# Mutating a minibinder against an OmpH family protein

The target was an OmpH family outer membrane protein from *Dialister invisus*.

Target sequence: MKLRKIAAMTLLMGMLGTAGASANGVGFVNLNEATRNHPDIQKYDRQVSDIVNKYNPQIQKEVEEAQKIKDRAAQQAFINKEIAPLQAKQQQEVTSAVTPLIQAVGNAAEQVRARRGLTVVISAPDAILAIGPNDKEVTDITAEVIAFLKK

Starting binder sequence: MSFEKVFESREEFEKAIEETAEEMRRLEEAIRNSKDKTPFIKRYSKTAVKVYNDAFFLSLLFGVPAEEVSEFLRKNGISLALFYYFLSSFLS

Predicted starting complex, target first:
């Protein structure tokens, strides 16, 4: 099996419009910039590093074994049995460890959204994939979100 | 799974990632400085996904320890935590 390159997850940081909200505009948060400037980012990176180091050696070993299997059906069966469960456990632990960081950014973005009277906040790298026409400039609130996180 | 080599070595892989990350930083500046931010946000998102995909392959294909991947990503303005958080989209 080829390891696929897949499009990024969509992260929704706010609420799409309400009645009368079209006059208020769209905010933007650079999620990469916000998280890398979070005061506890080194803690989160360390927690994730520990999880990855726990699972990656066995995953790498099983990937090497899978590459030796020439029959495609047998290779897929091996991947489903020996690799996918390890990847799922790693993913579950990473999600649990990192979700509080993402929630902190989301909470900060909501505070800035409300203070500025914006209707919705989108993020990158996983912005909302569709944005309708907007008569107003997109407002970059990344610096304010970071300032809030550092309080 | 078939691991097609795009690059001959870890150094070539790292160089490609560094070049793409530099484009991310230029786009961050463009987003800050532009009145019309939407085209730069869209391009930034695509560029960031490419860095995430390439950093994933660096970690897995070359067996680079997570601490080294973290330092390499941090040098390029990306946290390990965010990278692995988004990695789950590759597995679903």
């Amino acid at each position: 099996m080829k390891l696929r390159k897949i499009a990024a997850m969509t992260l929704l940081m706010g609420m799409l419009g309400t009645a009368g909200a079209s006059a208020n505009g769209v905010g933007f948060v650079n999620l990469n910039e916000a998280t890398r400037n979070h005061p506890d980012i080194q803690k989160y990176d360390r927690q994730v590093s520990d999880i990855v180091n726990k699972y990656n050696p066995q995953i790498q070993k099983e990937v090497e074994e899978a590459q030796k299997i020439k029959d495609r059906a047998a290779q897929q069966a091996f991947i489903n049995k020996e690799i996918a469960p390890l990847q799922a456990k790693q993913q579950q632990e990473v999600t649990s460890a990192v979700t509080p960081l993402i929630q902190a950014v989301g909470n900060a973005a909501e505070q800035v959204r409300a203070r500025r009277g914006l209707t919705v906040v989108i993020s990158a790298p996983d912005a909302i994939l569709a944005i309708g026409p907007n008569d107003k400039e997109v407002t970059d609130i990344t610096a304010e979100v970071i300032a809030f996180l550092k309080k | 799974m078939s691991f097609e080599k795009v690059f001959e070595s870890r150094e070539e892989f790292e160089k490609a990632i560094e070049e793409t990350a530099e484009e991310m930083r230029r786009l961050e500046e463009a987003i800050r400085n532009s009145k019309d931010k939407t085209p730069f946000i869209k391009r930034y998102s695509k560029t960031a996904v490419k860095v995430y995909n390439d950093a994933f392959f660096l970690s897995l294909l070359f067996g680079v320890p997570a601490e080294e991947v973290s330092e390499f990503l941090r040098k390029n303005g990306i946290s390990l935590a965010l990278f692995y958080y988004f990695l789950s989209s590759f597995l679903s």

All structures and effects on binding described here were computed, not measured.

## 1. Phe3Leu

Phe3Leu, in the binder's N-terminal loop, was predicted to diminish binding. The phenylalanine ring had rested against target Val63, whereas the smaller leucine found no lasting partner. Losing that hydrophobic contact may explain the result, and the starting design was retained.

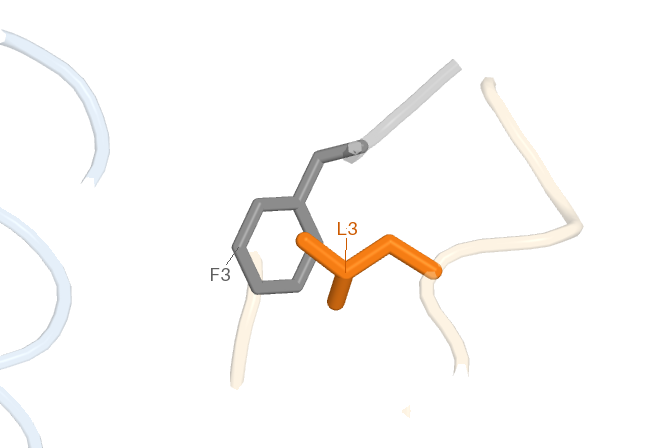
Phe3Leu, with the old side chain in gray overlaid on the new in orange; target residues, blue in other close-ups, are too distant to appear. The close-ups each come from a single predicted structure, whose polar contacts are dashed; the text follows the consensus of the predictions, so the two can differ.

## 2. Phe56Tyr, Ser89Asn and Ser92Gln

Phe56Tyr in helix 2, with Ser89Asn and Ser92Gln in the C-terminal loop, was predicted to boost binding. None of the old residues had consistently reached the target. Asn89 now hydrogen-bonded to target Thr95, Tyr56 grazed target Gln87, and Gln92 remained free. Asparagine's longer polar reach plausibly helped, though its contribution was not isolated. All three mutations were carried forward.

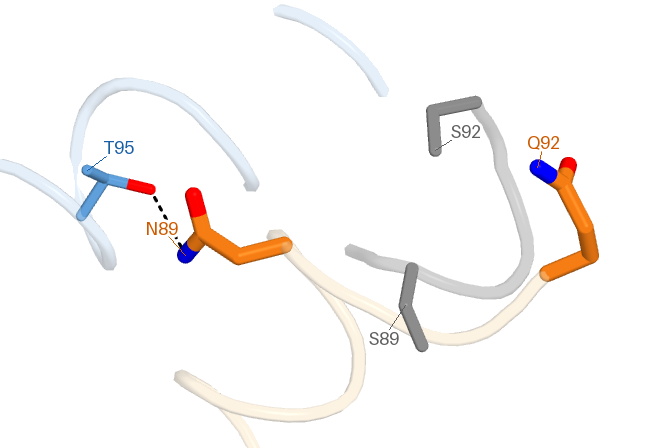
Ser89Asn and Ser92Gln, shown with target Thr95.

## 3. Phe3Leu, Leu61His and Ala66Gly

Combining Phe3Leu with Leu61His in helix 2 and Ala66Gly in helix 3 was computed to be favorable. Binder positions 3 and 61, both unengaged in the best design so far, gained backbone hydrogen bonds to target Gln67 and Gln60, respectively. Gly66 traded alanine's contact with target Val52 for a backbone hydrogen bond to target Asn53.

Phe3 had already left target Val63, so replacing it may have cost less this time, or the other mutations may have compensated. All three were kept.

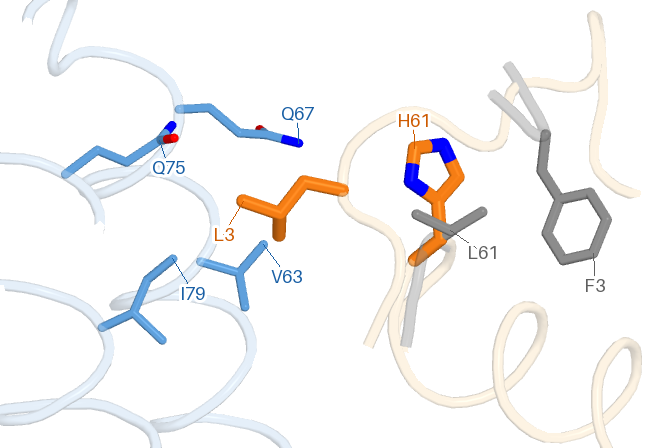
Phe3Leu and Leu61His, with target Val63, Gln67, Gln75 and Ile79.

## 4. Leu60Phe

Leu60Phe, in helix 2, was predicted to destabilize the complex greatly. Leucine had nestled against target Ile59, but phenylalanine met target Val63, a helical turn away. The distant salt bridge from binder Glu28 to target Arg36 also disappeared. Since both side chains are hydrophobic, the ring's bulk or shape was probably at fault. Leu60 stayed.

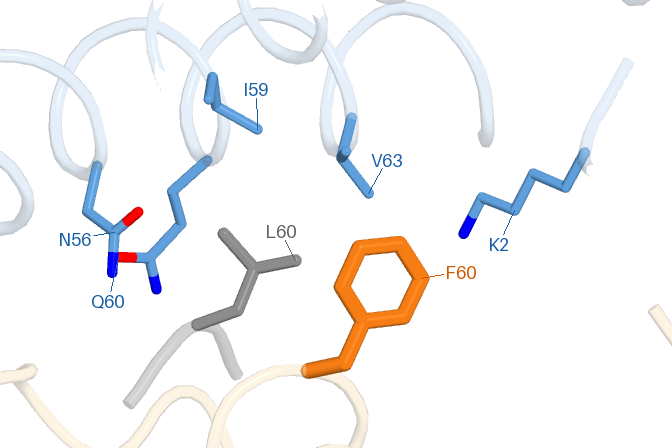
Leu60Phe among target Asn56, Ile59, Gln60 and Val63.

## 5. Lys42Glu, His61Gln and Gly66Pro

Lys42Glu and His61Gln in helix 2, with Gly66Pro in helix 3, were computed to be unfavorable. Binder position 42 had no persistent contact before or after. Gln61 only brushed target Gln60, losing the backbone hydrogen bond. Pro66 lay against target Ser49, Val52 and Asn53 but lost glycine's bond to Asn53, perhaps because proline lacks a backbone NH. No single mutation could be blamed, and all were dropped.

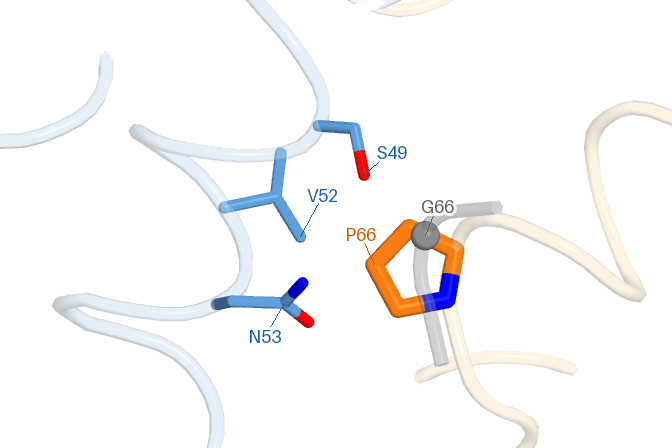
Gly66Pro beside target Ser49, Val52 and Asn53.

## 6. Arg32Tyr, Tyr44Ser and Ser59Gln

Arg32Tyr in helix 1, with Tyr44Ser and Ser59Gln in helix 2, was predicted to diminish binding sharply. Arg32 had formed a salt bridge with target Glu33, Tyr44 had hydrogen-bonded to target Asn30 and touched target Ala124, and Ser59 had skimmed target Asn56. The variant could not be placed reliably, so its contacts were unknown. Removing both the charge and the tyrosine at position 44 was a plausible cause. None of the mutations was kept.

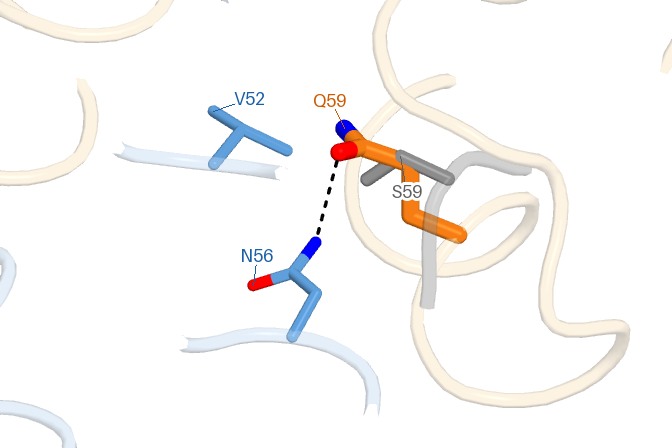
Ser59Gln with target Val52 and Asn56.

## 7. Lys5Arg, Phe86Arg and Asn89Ser

Lys5Arg, Phe86Arg and Asn89Ser together were computed to be strongly unfavorable. Binder position 5, in the N-terminal loop, remained unengaged. In helix 4, Phe86 had leaned on target Pro125, which arginine scarcely reached, while the return to Ser89 removed the hydrogen bond to target Thr95. Either loss could have mattered, and the variant was discarded.

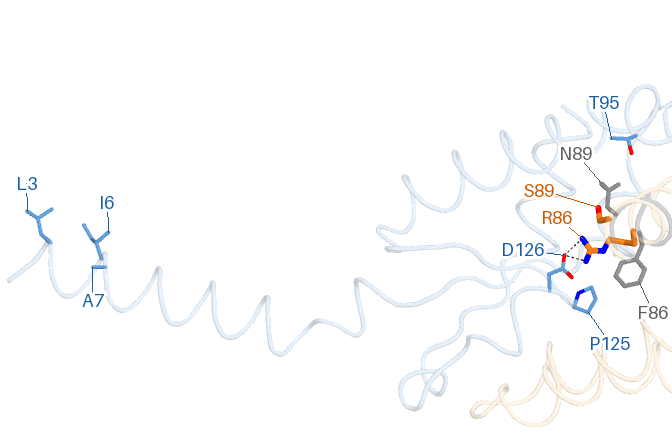
Phe86Arg and Asn89Ser, with target residues including Thr95, Pro125 and Asp126.

## 8. Lys37Gln

Lys37Gln, in helix 2, was predicted to destabilize the complex severely. Lysine had lain along target Val138 and Asp140, whereas glutamine hydrogen-bonded to the backbone of Asp140. That bond apparently could not replace lysine's long aliphatic stem and its positive charge near an acidic residue. Lys37 was retained.

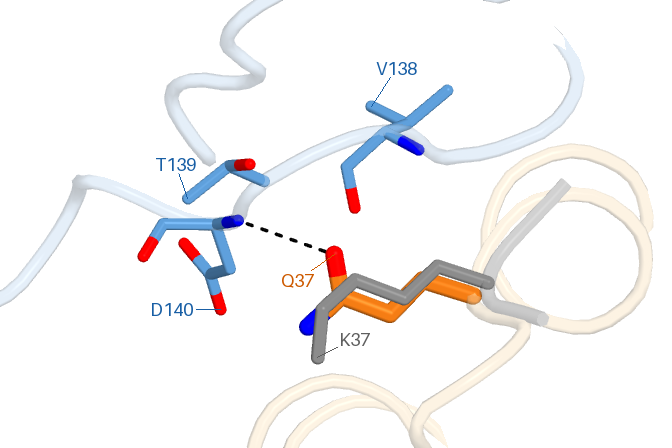
Lys37Gln beside target Val138, Thr139 and Asp140.

## 9. Leu60Lys

Leu60Lys was predicted to diminish binding greatly. Leucine's contact with target Ile59 vanished, lysine found no stable partner, and the binder shifted. Burying a charge against a hydrophobic surface is costly. Together with Leu60Phe, this suggested that the helix 2 site needed both nonpolar chemistry and a leucine-like shape. Leu60 again stayed.

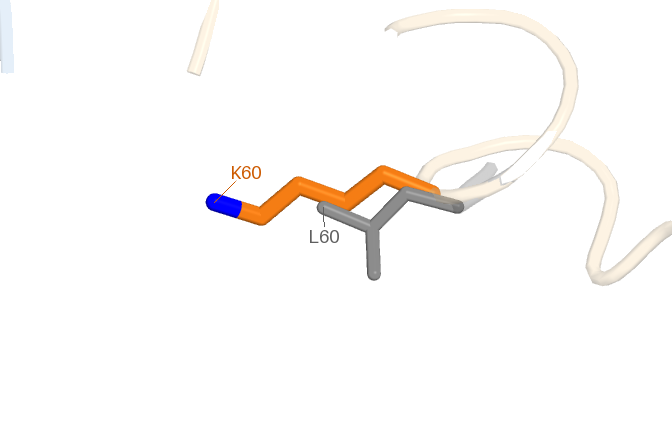
Leu60Lys with the old binder overlaid on the new pose and no target residue near enough to draw.

## 10. Leu3Phe, Asn89Gln and Gln92Ser

Leu3Phe, Asn89Gln and Gln92Ser, all in the terminal loops, were predicted to leave binding essentially unchanged. Binder position 3 lost its backbone hydrogen bond to target Gln67, position 89 kept only a faint contact with target Thr95, and position 92 let go of target Arg4. Meanwhile, binder Phe86 gained contact with target Leu31. The terminal contacts may have been dispensable, or the changes may have offset one another. The best design so far stood.

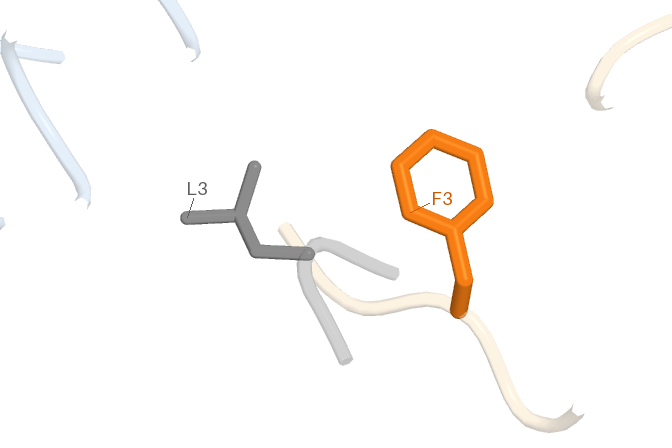
Leu3Phe with the old binder overlaid on the new pose and no target residue within drawing range.

## 11. Tyr84Phe

Tyr84Phe, in helix 4, was predicted to stabilize the complex. Tyrosine had sat against target Val48, Val52 and Val94. With the hydroxyl gone, the binder shifted and the ring met target Gln90, Gln91 and Val94. Binder Ser79 also gained a hydrogen bond to target Asp45, although binder Ala81 left target Val98.

A hydroxyl is costly to bury among valines, so removing it may have allowed a better fit. This variant became the best design so far.

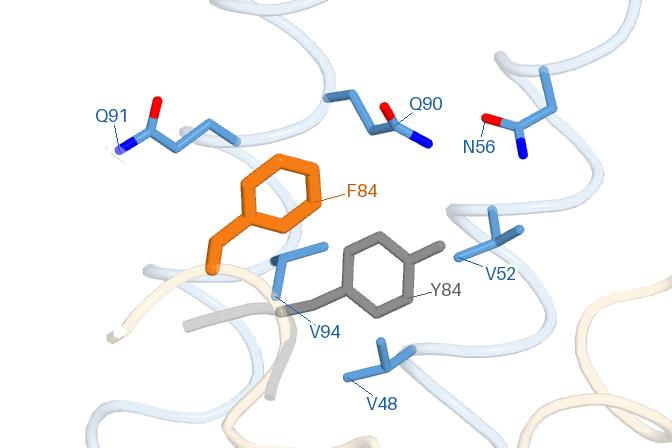
Tyr84Phe among target Val48, Val52, Asn56, Gln90, Gln91 and Val94.

## 12. Ser70Ile

Ser70Ile, in helix 3, was computed to be highly unfavorable. Serine had only grazed target Asp45 and Ser49, while isoleucine pressed against both. Hydrogen bonds from binder Gly66 to target Ser49 and from binder Tyr52 to target Asn32 were lost, although binder Arg74 gained a salt bridge to target Asp45. A branched hydrophobic group probably crowded this polar patch, and Ser70 was kept.

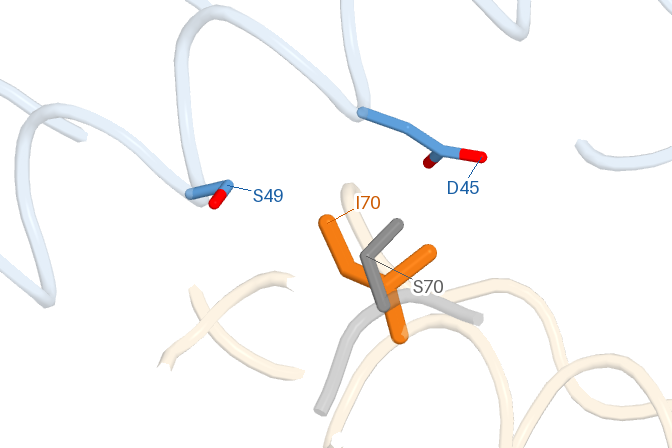
Ser70Ile next to target Asp45 and Ser49.

## 13. Ser88Leu

Ser88Leu, in the loop after helix 4, was predicted to diminish binding. Serine had lightly touched target Gln91, whereas leucine covered target Gln90, Gln91 and Val94. The binder shifted, and its Tyr52 and Gly66 lost their hydrogen bonds to target Asn32 and Ser49. Leucine may have competed for the surface already used by binder Phe84. It was not adopted.

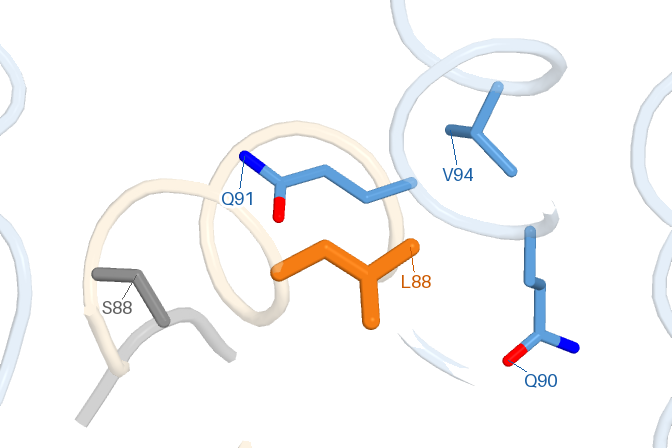
Ser88Leu with target Gln90, Gln91 and Val94.

## 14. Asp36Lys, Leu80Ala and Ser88Leu

The loop mutations Asp36Lys, Leu80Ala and Ser88Leu were predicted to destabilize the complex. Binder position 36 had no regular partner in either form. Leu80 had contacted target Val48 and Ser49 and made a backbone hydrogen bond to target Asp45, but alanine merely brushed Asp45. Leu88 occupied the same patch as before, and the binder again moved. Because Ser88Leu was unfavorable alone, the other mutations' effects remained unclear. None was carried forward.

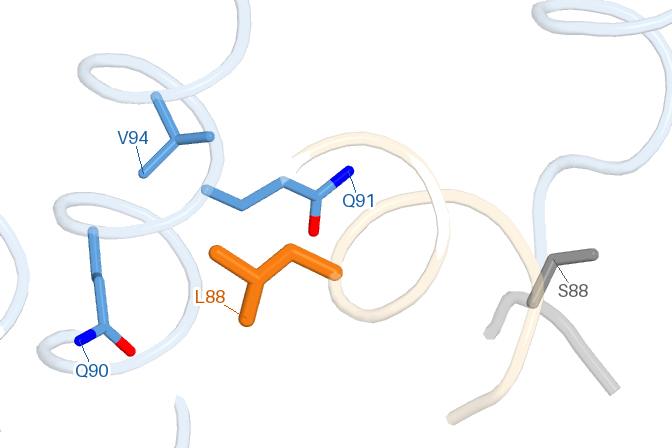
Ser88Leu in the combined variant, with target Gln90, Gln91 and Val94.

## 15. Leu82Ser

Leu82Ser, in the loop before helix 4, was computed to be unfavorable. Leucine had fitted against target Leu31, Asn32 and Thr35, while serine offered a hydrogen bond to Asn32. Nearby, binder Phe84 moved from target Gln90 and Gln91 back to target Val48 and Val52. The polar bond seemed a poor exchange for leucine's nonpolar bulk, and Leu82 stayed.

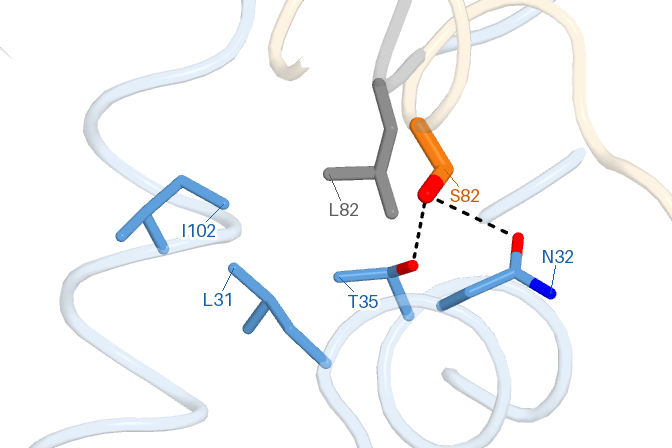
Leu82Ser among target Leu31, Asn32, Thr35 and Ile102.

## 16. Phe86Glu

Phe86Glu, in helix 4, was predicted to diminish binding. Phe86 had no persistent target contact in the best design so far, and glutamate only skimmed target Leu31, so direct contacts did not explain the outcome. The charge may have unsettled its hydrophobic neighbors, since binder Leu82 lost contact with target Thr35 and binder Phe83 with target Val52. Phe86 was retained.

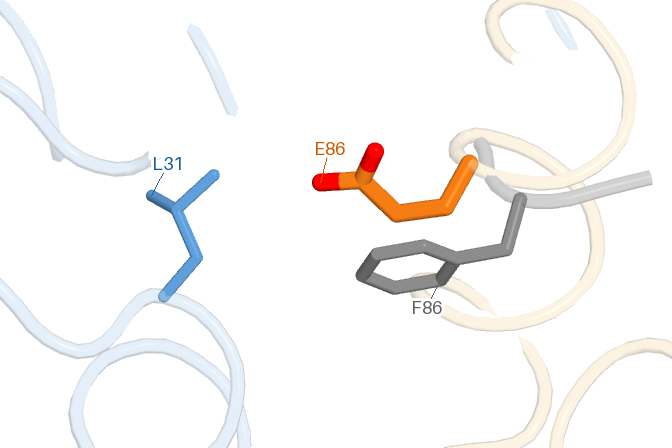
Phe86Glu near target Leu31.

## The final design

Variant 11 was the best overall and was predicted to bind far better than the start. It carried Phe3Leu, Phe56Tyr, Leu61His, Ala66Gly, Tyr84Phe, Ser89Asn and Ser92Gln.

Final binder sequence: MSLEKVFESREEFEKAIEETAEEMRRLEEAIRNSKDKTPFIKRYSKTAVKVYNDAYFLSLHFGVPGEEVSEFLRKNGISLALFFYFLSNFLQ

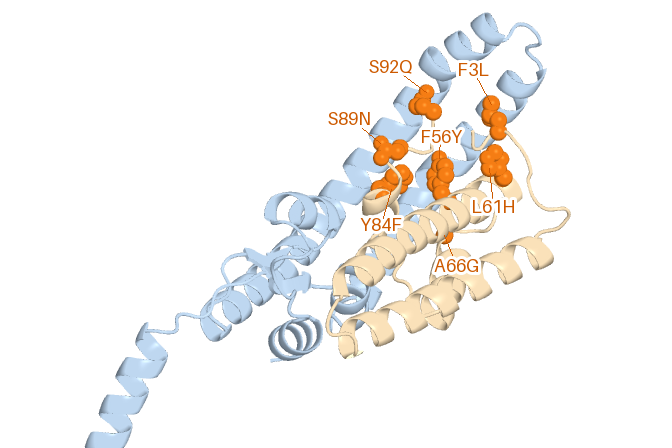
The final complex, with the target in pale blue, the binder in pale orange and side chains that differ from the start as orange spheres.

## What this target wants from a binder

The predictions favored well-fitted hydrophobic side chains against the target's helices: binder Leu60 at target Ile59, binder Leu82 at target Leu31 and Thr35, and binder Phe84 at target Gln90, Gln91 and Val94. They also favored a long, positive side chain at binder position 37, beside target Val138 and Asp140. Single mutations supported each of these preferences.

The evidence for several polar contacts was less direct, because those positions changed only in groups. It was consistent with keeping binder Arg32 at target Glu33, binder Tyr44 at target Asn30, and the backbone of binder Gly66 available to target Ser49 and Asn53. The terminal loops appeared more tolerant, depending on context.

The predictions disfavored phenylalanine or lysine at binder position 60, charge in place of Phe86, and bulky hydrophobic replacements for Ser70 and Ser88. Extra contact or a new hydrogen bond did not reliably improve predicted binding when it came at the expense of the existing fit.